# Reading a nanobody interface with FabZ, substitution by substitution

The target is FabZ, a 3-hydroxyacyl-[acyl-carrier-protein] dehydratase from Candidatus Levybacteria, possibly one domain of it: MTEYPRKLDRKEILKILPHKERFMFLESAEIIEPGRAIGKLAKREDFDYLRDHSFPHAGEIFPGALTGEVLAELLGLTLTTEQTGVLADMHIRPRGEIKPSDEVFLDAQVIETRGKFVFGTAKATVDGKIVATVKLILALEYK

The starting nanobody is: DVQLQASGGGSVQAGGSLRLSCVASQNISSSTVQGWYRQVPGSQRERVALIADDITAYAGSVEGRFTISRDNAKNSIYLQMNNLKPEDSAVYYCRALLEGDYWGQGTQVTVSS

The two are predicted to dock like this:
Amino acid sequence: MTEYPRKLDRKEILKILPHKERFMFLESAEIIEPGRAIGKLAKREDFDYLRDHSFPHAGEIFPGALTGEVLAELLGLTLTTEQTGVLADMHIRPRGEIKPSDEVFLDAQVIETRGKFVFGTAKATVDGKIVATVKLILALEYK
Amino acid sequence: DVQLQASGGGSVQAGGSLRLSCVASQNISSSTVQGWYRQVPGSQRERVALIADDITAYAGSVEGRFTISRDNAKNSIYLQMNNLKPEDSAVYYCRALLEGDYWGQGTQVTVSS
């Protein structure tokens, strides 16, 4: 029986999501209800590790494409434990910059599920202001 | 290791039609998500159409004009593009969402007014 809200720390997130390196960006998450999760972007020292290995421009501003990836992973946490979601579509609309010192709050919601396709939206905020929105399609796979 | 080969692009007048084909180097399950994406220089690659089993998902800008289909016997997916508009001009890429993420090399579609 699933109880809500369902709070997840970083250790629990790393157990759920399929690729640990991408999950370095989520500090925490809370599954508020079926199909809705909120979360928090990881601290900037975690950005420095990934910046050095994968994203040469990440050192100045947290890249919008990575913001989209984090929001997609947050939406993936709303899926059941028997499912994984592969990112099939992401359309991100940057609305502002994310600096290393910013505290970033994340919110993802399933809008509709059709067959293997999960349609969702998500956003990131800093100081109560939207800095990114995204439309997502996850393709479901069962474990 | 899967290879995808896209073809069928070309130049066409607005209002015309084209049919794109994407042939995979091996059999792909009908339940695997496959699709077509397009990219204009300087922009992000965007979804045009997805298919898995008998379920499809289209971008709003192409719905009603484009149809994705699959022929498993030929290891192929297709994109029938009708009533083409200059805004549809792009390089079109096919994709298979297997355990790896596989893309075709692209085929150019150019629609002139």

The site is mostly β-strand, with hydrophobic target residues V86, L87, A88, F117, F119, I137 and A139 bordered by charged D89, R114, K116 and E141. Numbering is sequential along each chain, not an antibody scheme.

Nothing was assayed: all structures and binding effects are a model's predictions. Each trial alters the reference, the best design so far.

## Trial 1: A to W at position 52, T to A at position 56

What happens when one CDR2 residue grows and another shrinks?

Result: The pair is computed to be strongly unfavorable. Binder A52 rested on target F117, while T56 only grazed target R114 and F117. Tryptophan may crowd that spot, but the variant has no reliable placement to inspect.

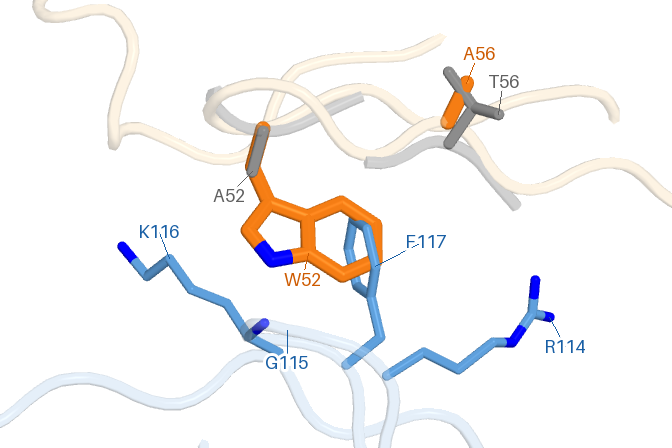
A to W at 52 and T to A at 56, overlaid on the earlier pose near target R114, K116 and F117, with old side chains gray, new ones orange and target residues blue. Here and below, any dashes link polar atoms that lie close in one sampled model; some don't hold up in repeat predictions, and the text doesn't count them.

## Trial 2: I to L at position 51, A to V at position 57

How do conservative hydrophobic substitutions in CDR2 fare?

Result: They come out far behind in the prediction. Binder I51 brushed target F117, and A57 lay against target F119. The pose becomes uncertain, for reasons these contacts do not reveal.

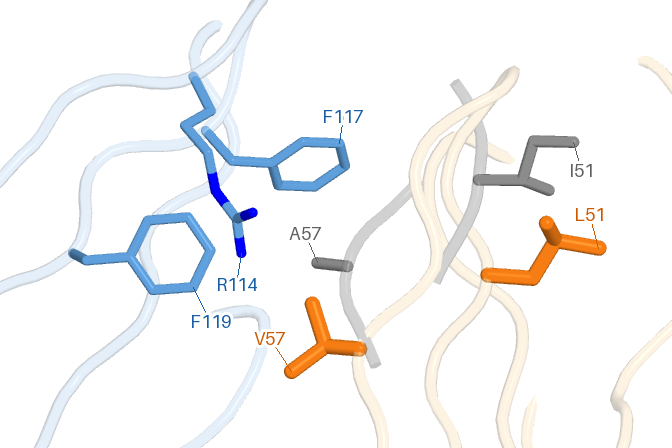
I to L at 51 and A to V at 57, with target R114, F117 and F119.

## Trial 3: T to S at position 56, L to M at position 97

What about a smaller hydroxyl residue in CDR2 and a more flexible chain in CDR3?

Result: This variant is much less likely to bind, by the model. Binder L97 covered target V86 and A88, while T56 was peripheral. No dependable pose emerges, and neither substitution can be singled out.

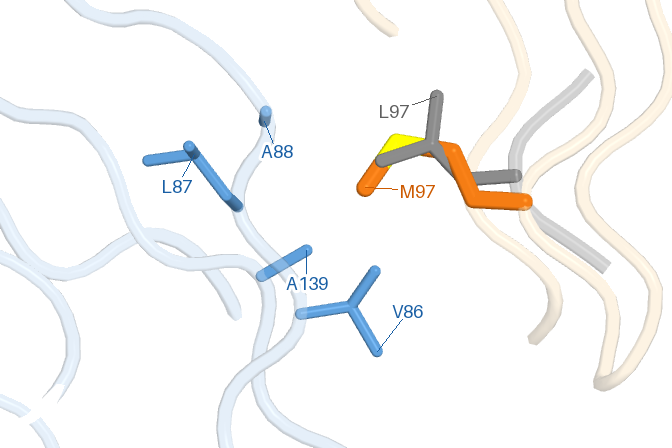
L to M at 97, with target V86, A88 and A139.

## Trial 4: S to E at position 31, L to M at position 50

What follows from an acid in CDR1 and methionine in CDR2?

Result: The combination is predicted to be severely damaging. The backbone of binder S31 hydrogen-bonded to target K116, and L50 bridged target F117 and I137. Methionine may fit that surface less snugly, though no trustworthy complex confirms it.

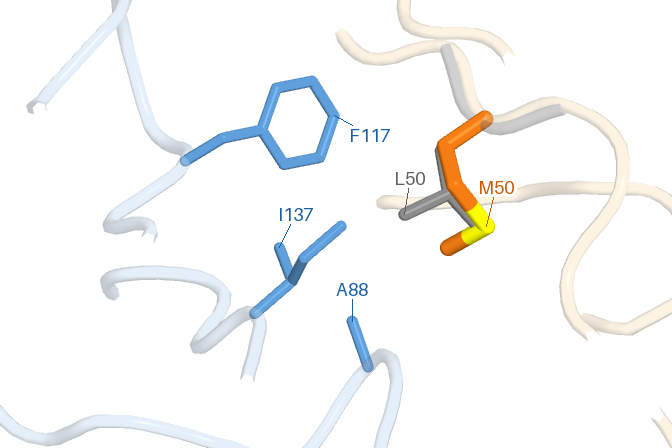
L to M at 50, overlaid on the earlier pose near target F117 and I137.

## Trial 5: R to K at position 95, L to Y at position 97

How does CDR3 respond to a different base and an aromatic ring?

Result: The design is expected to be a far weaker binder. Binder R95 hydrogen-bonded to the backbone of target L87. Lysine might not reach it, or tyrosine might crowd target V86 and A88; the pose is unresolved.

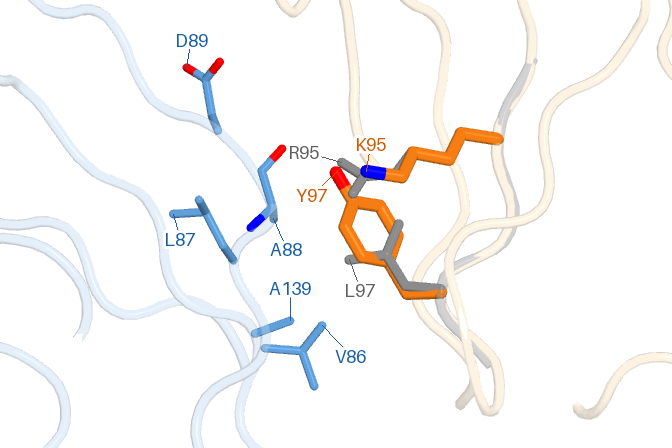
R to K at 95 and L to Y at 97, overlaid on the earlier pose near target V86, L87 and A88.

## Trial 6: S to R at position 31, L to D at position 50

What do new charges in CDR1 and CDR2 bring?

Result: They are computed to be highly unfavorable, with no settled pose. Arginine could repel target K116, and aspartate would put a charge where leucine covered hydrophobic target F117 and I137.

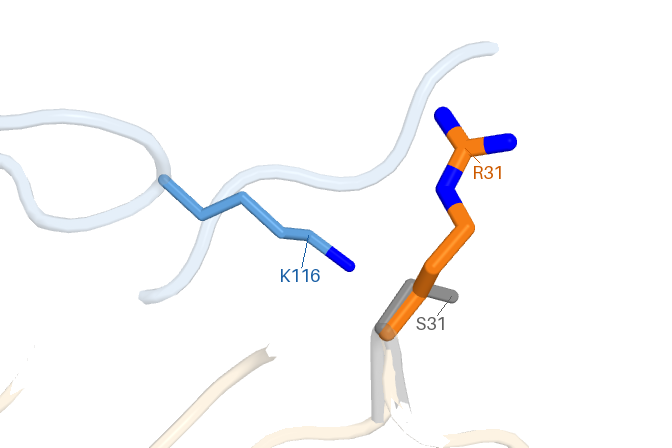
S to R at 31, overlaid on the earlier pose near target K116.

## Trial 7: I to F at position 55, R to L at position 95

What if a ring enters CDR2 while CDR3 turns more hydrophobic?

Result: The prediction puts this pair far behind. Binder I55 nestled against target R114 and F117, where a ring may fit differently. Leucine cannot make arginine's side-chain hydrogen bond to target L87. The model cannot place the variant reliably.

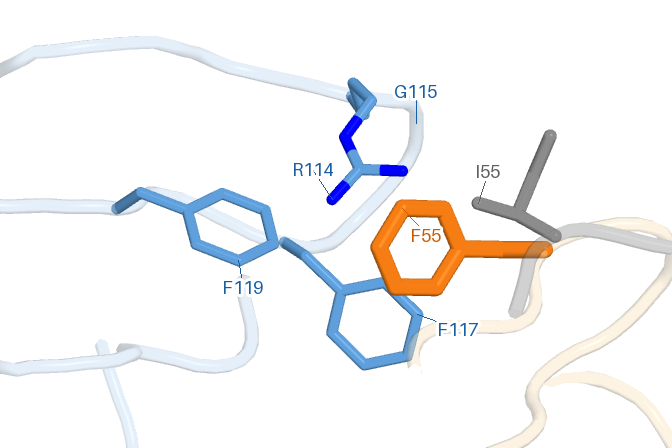
I to F at 55, overlaid on the earlier pose near target R114 and F117.

## Trial 8: L to D at position 50, A to T at position 52

How does a more polar CDR2 behave?

Result: It is predicted to be very damaging, leaving the pose in doubt. Both original residues touched target F117, and burying polar groups against that ring plausibly costs their hydration.

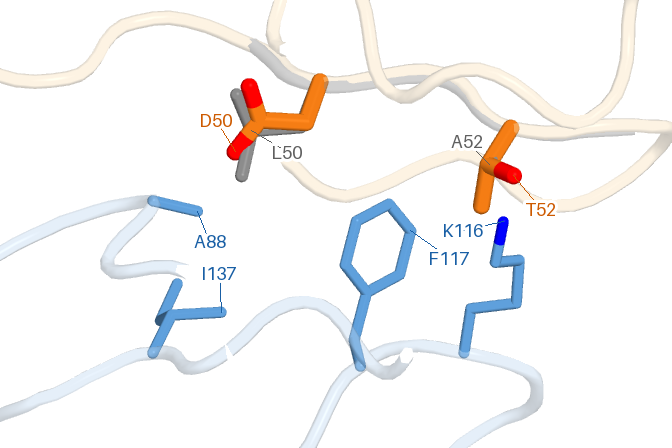
L to D at 50 and A to T at 52, overlaid on the earlier pose near target F117 and I137.

## Trial 9: A to Y at position 52, E to D at position 99

What comes of a tyrosine in CDR2 and a shorter acid in CDR3?

Result: By the model, binding becomes far less likely. Binder E99 had no persistent target contact, so crowding at target F117 by Y52 is the likelier cause, though no credible pose demonstrates it.

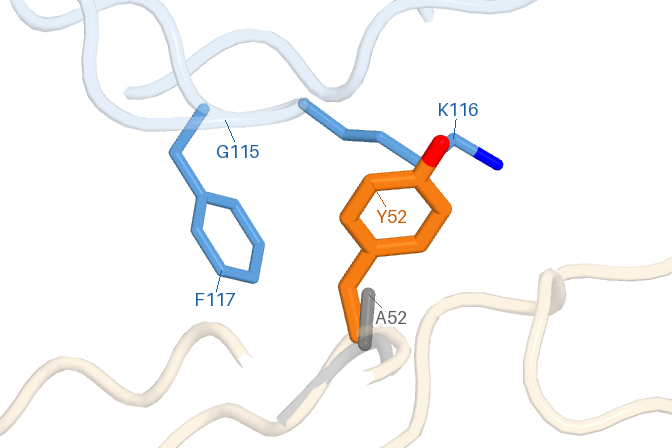
A to Y at 52, overlaid on the earlier pose near target K116 and F117.

## Trial 10: E to R at position 99, D to G at position 101

What happens when CDR3 gives up two acids?

Result: The pair is computed to be favorable and becomes the reference. Neither acid touched the target consistently. Binder R99 now hydrogen-bonds through its backbone to target E141, G101 stays clear, and L97 gains target A139. Less negative charge near E141 may help, but the credit belongs to the pair.

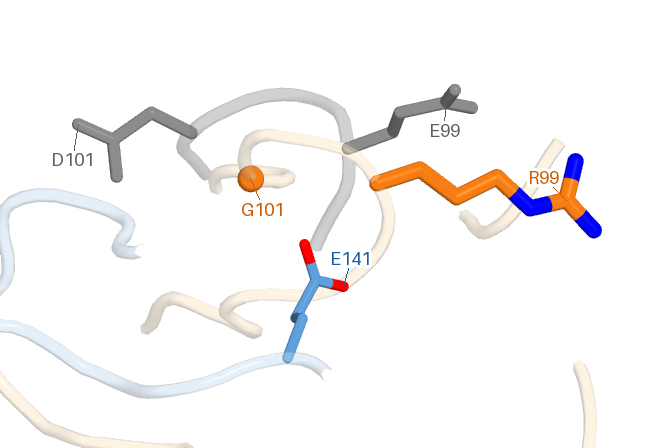
E to R at 99 and D to G at 101, with target E141.

## Trial 11: L to V at position 50, A to E at position 52

How do a shorter hydrophobe and an acid suit CDR2?

Result: A much weaker binder is expected, with no convincing pose. In this reference, binder A52 touches target K116 and F117. Glutamate could complement the lysine but would abut the ring, while valine may fall short of target F117 and I137.

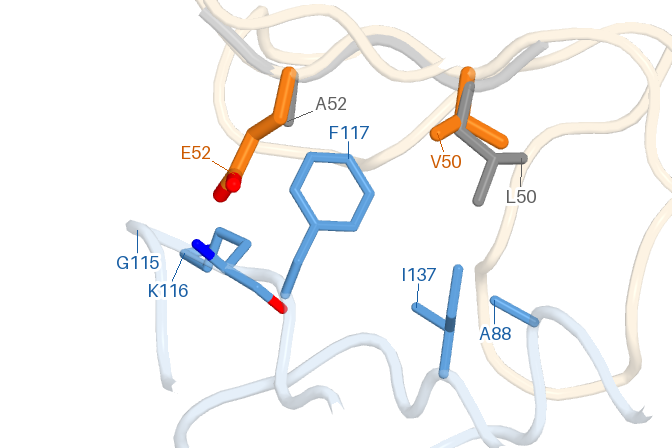
L to V at 50 and A to E at 52, overlaid on the earlier pose near target K116, F117 and I137.

## Trial 12: S to D at position 31, V to Y at position 33

What do an acid and an aromatic ring do in CDR1?

Result: They come out far behind in the prediction, and the nanobody docks differently. Binder S31 skimmed target K116, and V33 sat on target F117 and A139. Now D31 makes a backbone hydrogen bond to target K123 and touches target I130, while Y33 meets target D107, T121 and K123. Tyrosine may be too large for valine's place.

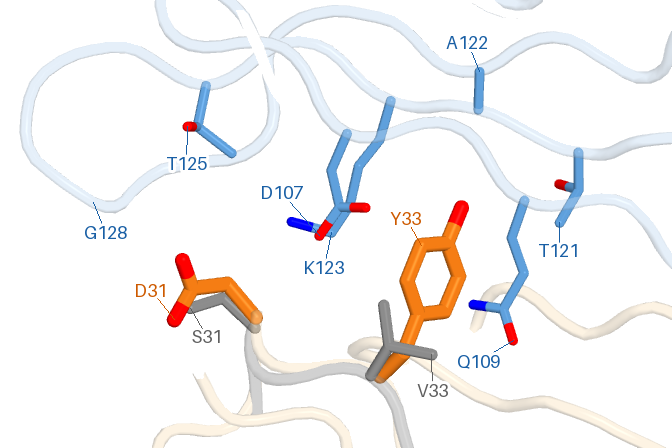
S to D at 31 and V to Y at 33, with the old binder overlaid on the new pose near target D107, T121 and K123.

## Trial 13: L to G at position 97, G to Y at position 100

What if bulk moves along CDR3?

Result: The move is computed to be strongly unfavorable, and the placement turns uncertain. Glycine removes the side chain covering target V86, A88 and A139. Tyrosine may also strain the loop where binder G100 skirted target V86 and E141.

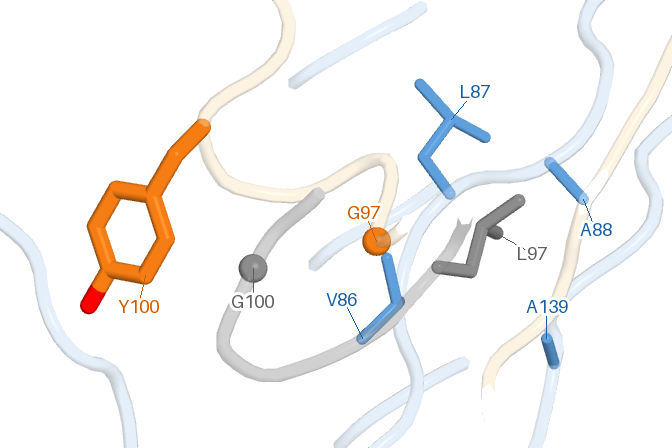
L to G at 97 and G to Y at 100, with target V86, A88 and A139.

## Trial 14: T to I at position 56, L to M at position 97

How does methionine at 97 fare with a different partner and reference?

Result: The pair is predicted to be tolerated, and the reference stays. Binder I56 grazes target R114 as threonine did. M97 keeps target A88 and A139 but loses V86, and binder L50 loses target I137. Methionine therefore cannot explain trial 3 in a context-independent way.

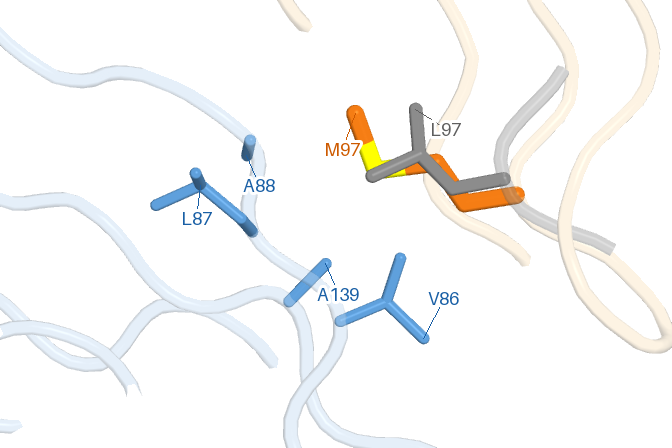
L to M at 97, with target V86, A88 and A139.

## Trial 15: S to Q at position 31, G to R at position 100

What do longer polar side chains do in CDR1 and CDR3?

Result: The variant comes out about level in the prediction and is not kept. Binder Q31 only brushes target K116, like serine. R100 loses glycine's faint contacts with target V86 and E141, so its charge finds no steady partner.

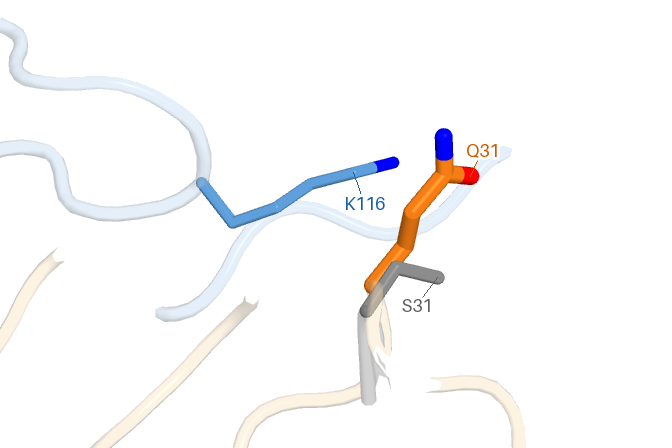
S to Q at 31, with target K116.

## Trial 16: S to D at position 31, A to I at position 57

What does aspartate in CDR1 do alongside a larger hydrophobe in CDR2?

Result: This design is expected to be a stronger binder and becomes the reference. Binder D31 turns a glancing contact with target K116 into close packing and a salt bridge. I57 touches target F117 as well as F119, although binder R47 and L50 both lose target I137.

Either substitution could supply the gain. In hindsight, Y33 looks more suspect than D31 in trial 12, and added bulk at 57 alone is a poor explanation for trial 2.

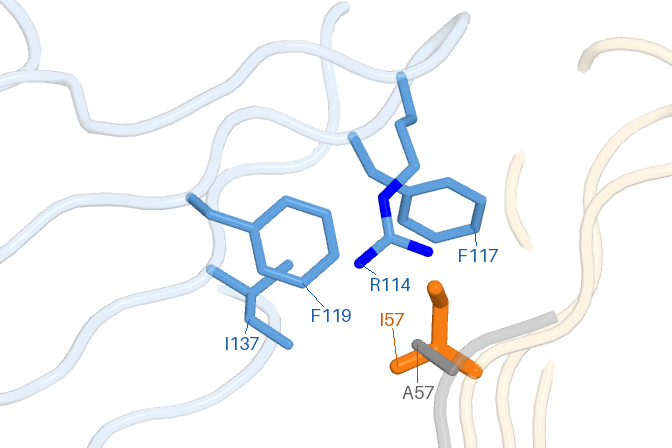
A to I at 57, with target F117, F119 and I137.

## Trial 17: L to Y at position 50, I to A at position 55

What if CDR2 gains bulk at one contact and sheds it at another?

Result: The trade is predicted to be severely damaging, with no reliable pose. Tyrosine may crowd target F117, while alanine likely uncovers target R114 and F117.

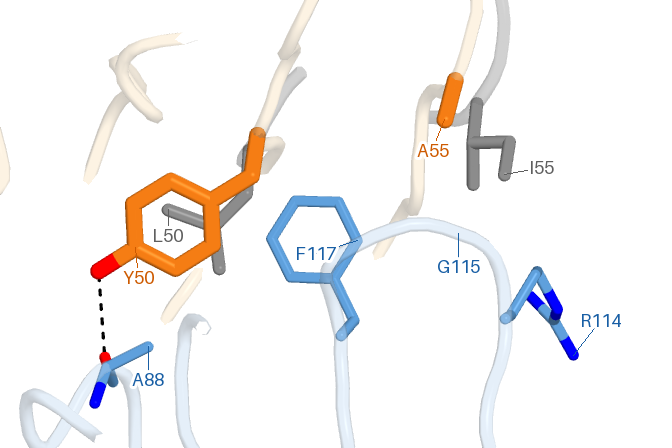
L to Y at 50 and I to A at 55, with target R114 and F117.

## The resulting design

The best design comes from trial 16 and carries D31, I57, R99 and G101: DVQLQASGGGSVQAGGSLRLSCVASQNISSDTVQGWYRQVPGSQRERVALIADDITIYAGSVEGRFTISRDNAKNSIYLQMNNLKPEDSAVYYCRALLRGGYWGQGTQVTVSS

It comes out far ahead of the start in the prediction, with moderate confidence in its interface.

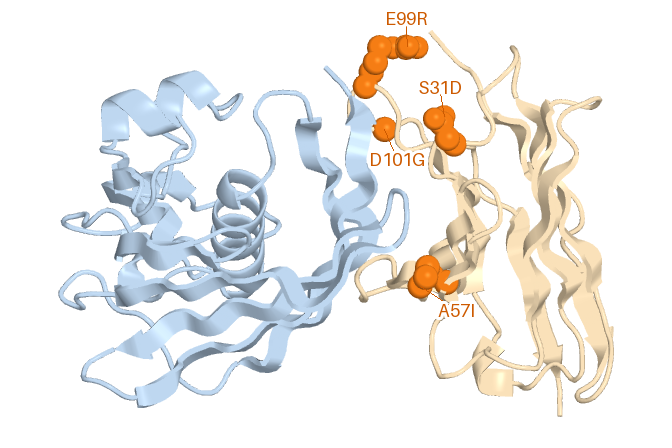
The final complex, with the target pale blue, the binder pale orange and side chains that differ from the start as orange spheres.

## What this target wants

The predictions favor aliphatic side chains around target F117: binder V33, L50, A52, I55 and I57, the last also covering target F119. Binder position 97 suits leucine, or in one context methionine, over target A88 and A139.

Polar contacts frame this patch. Binder D31 pairs with target K116 and framework R47 with target D89. Binder Y37 and R95 hydrogen-bond to the backbone of target A88 and L87, and the backbone of R99 to target E141. A CDR3 without acids at 99 and 101 is favored. Y37 and R47 were never varied.

The predictions discourage aromatic rings at binder positions 33, 50, 52, 55 and 97, acids at 50 or 52, stripping the side chain at 55 or 97, and replacing R95. Every trial combined two substitutions, so these single-position lessons remain inferences.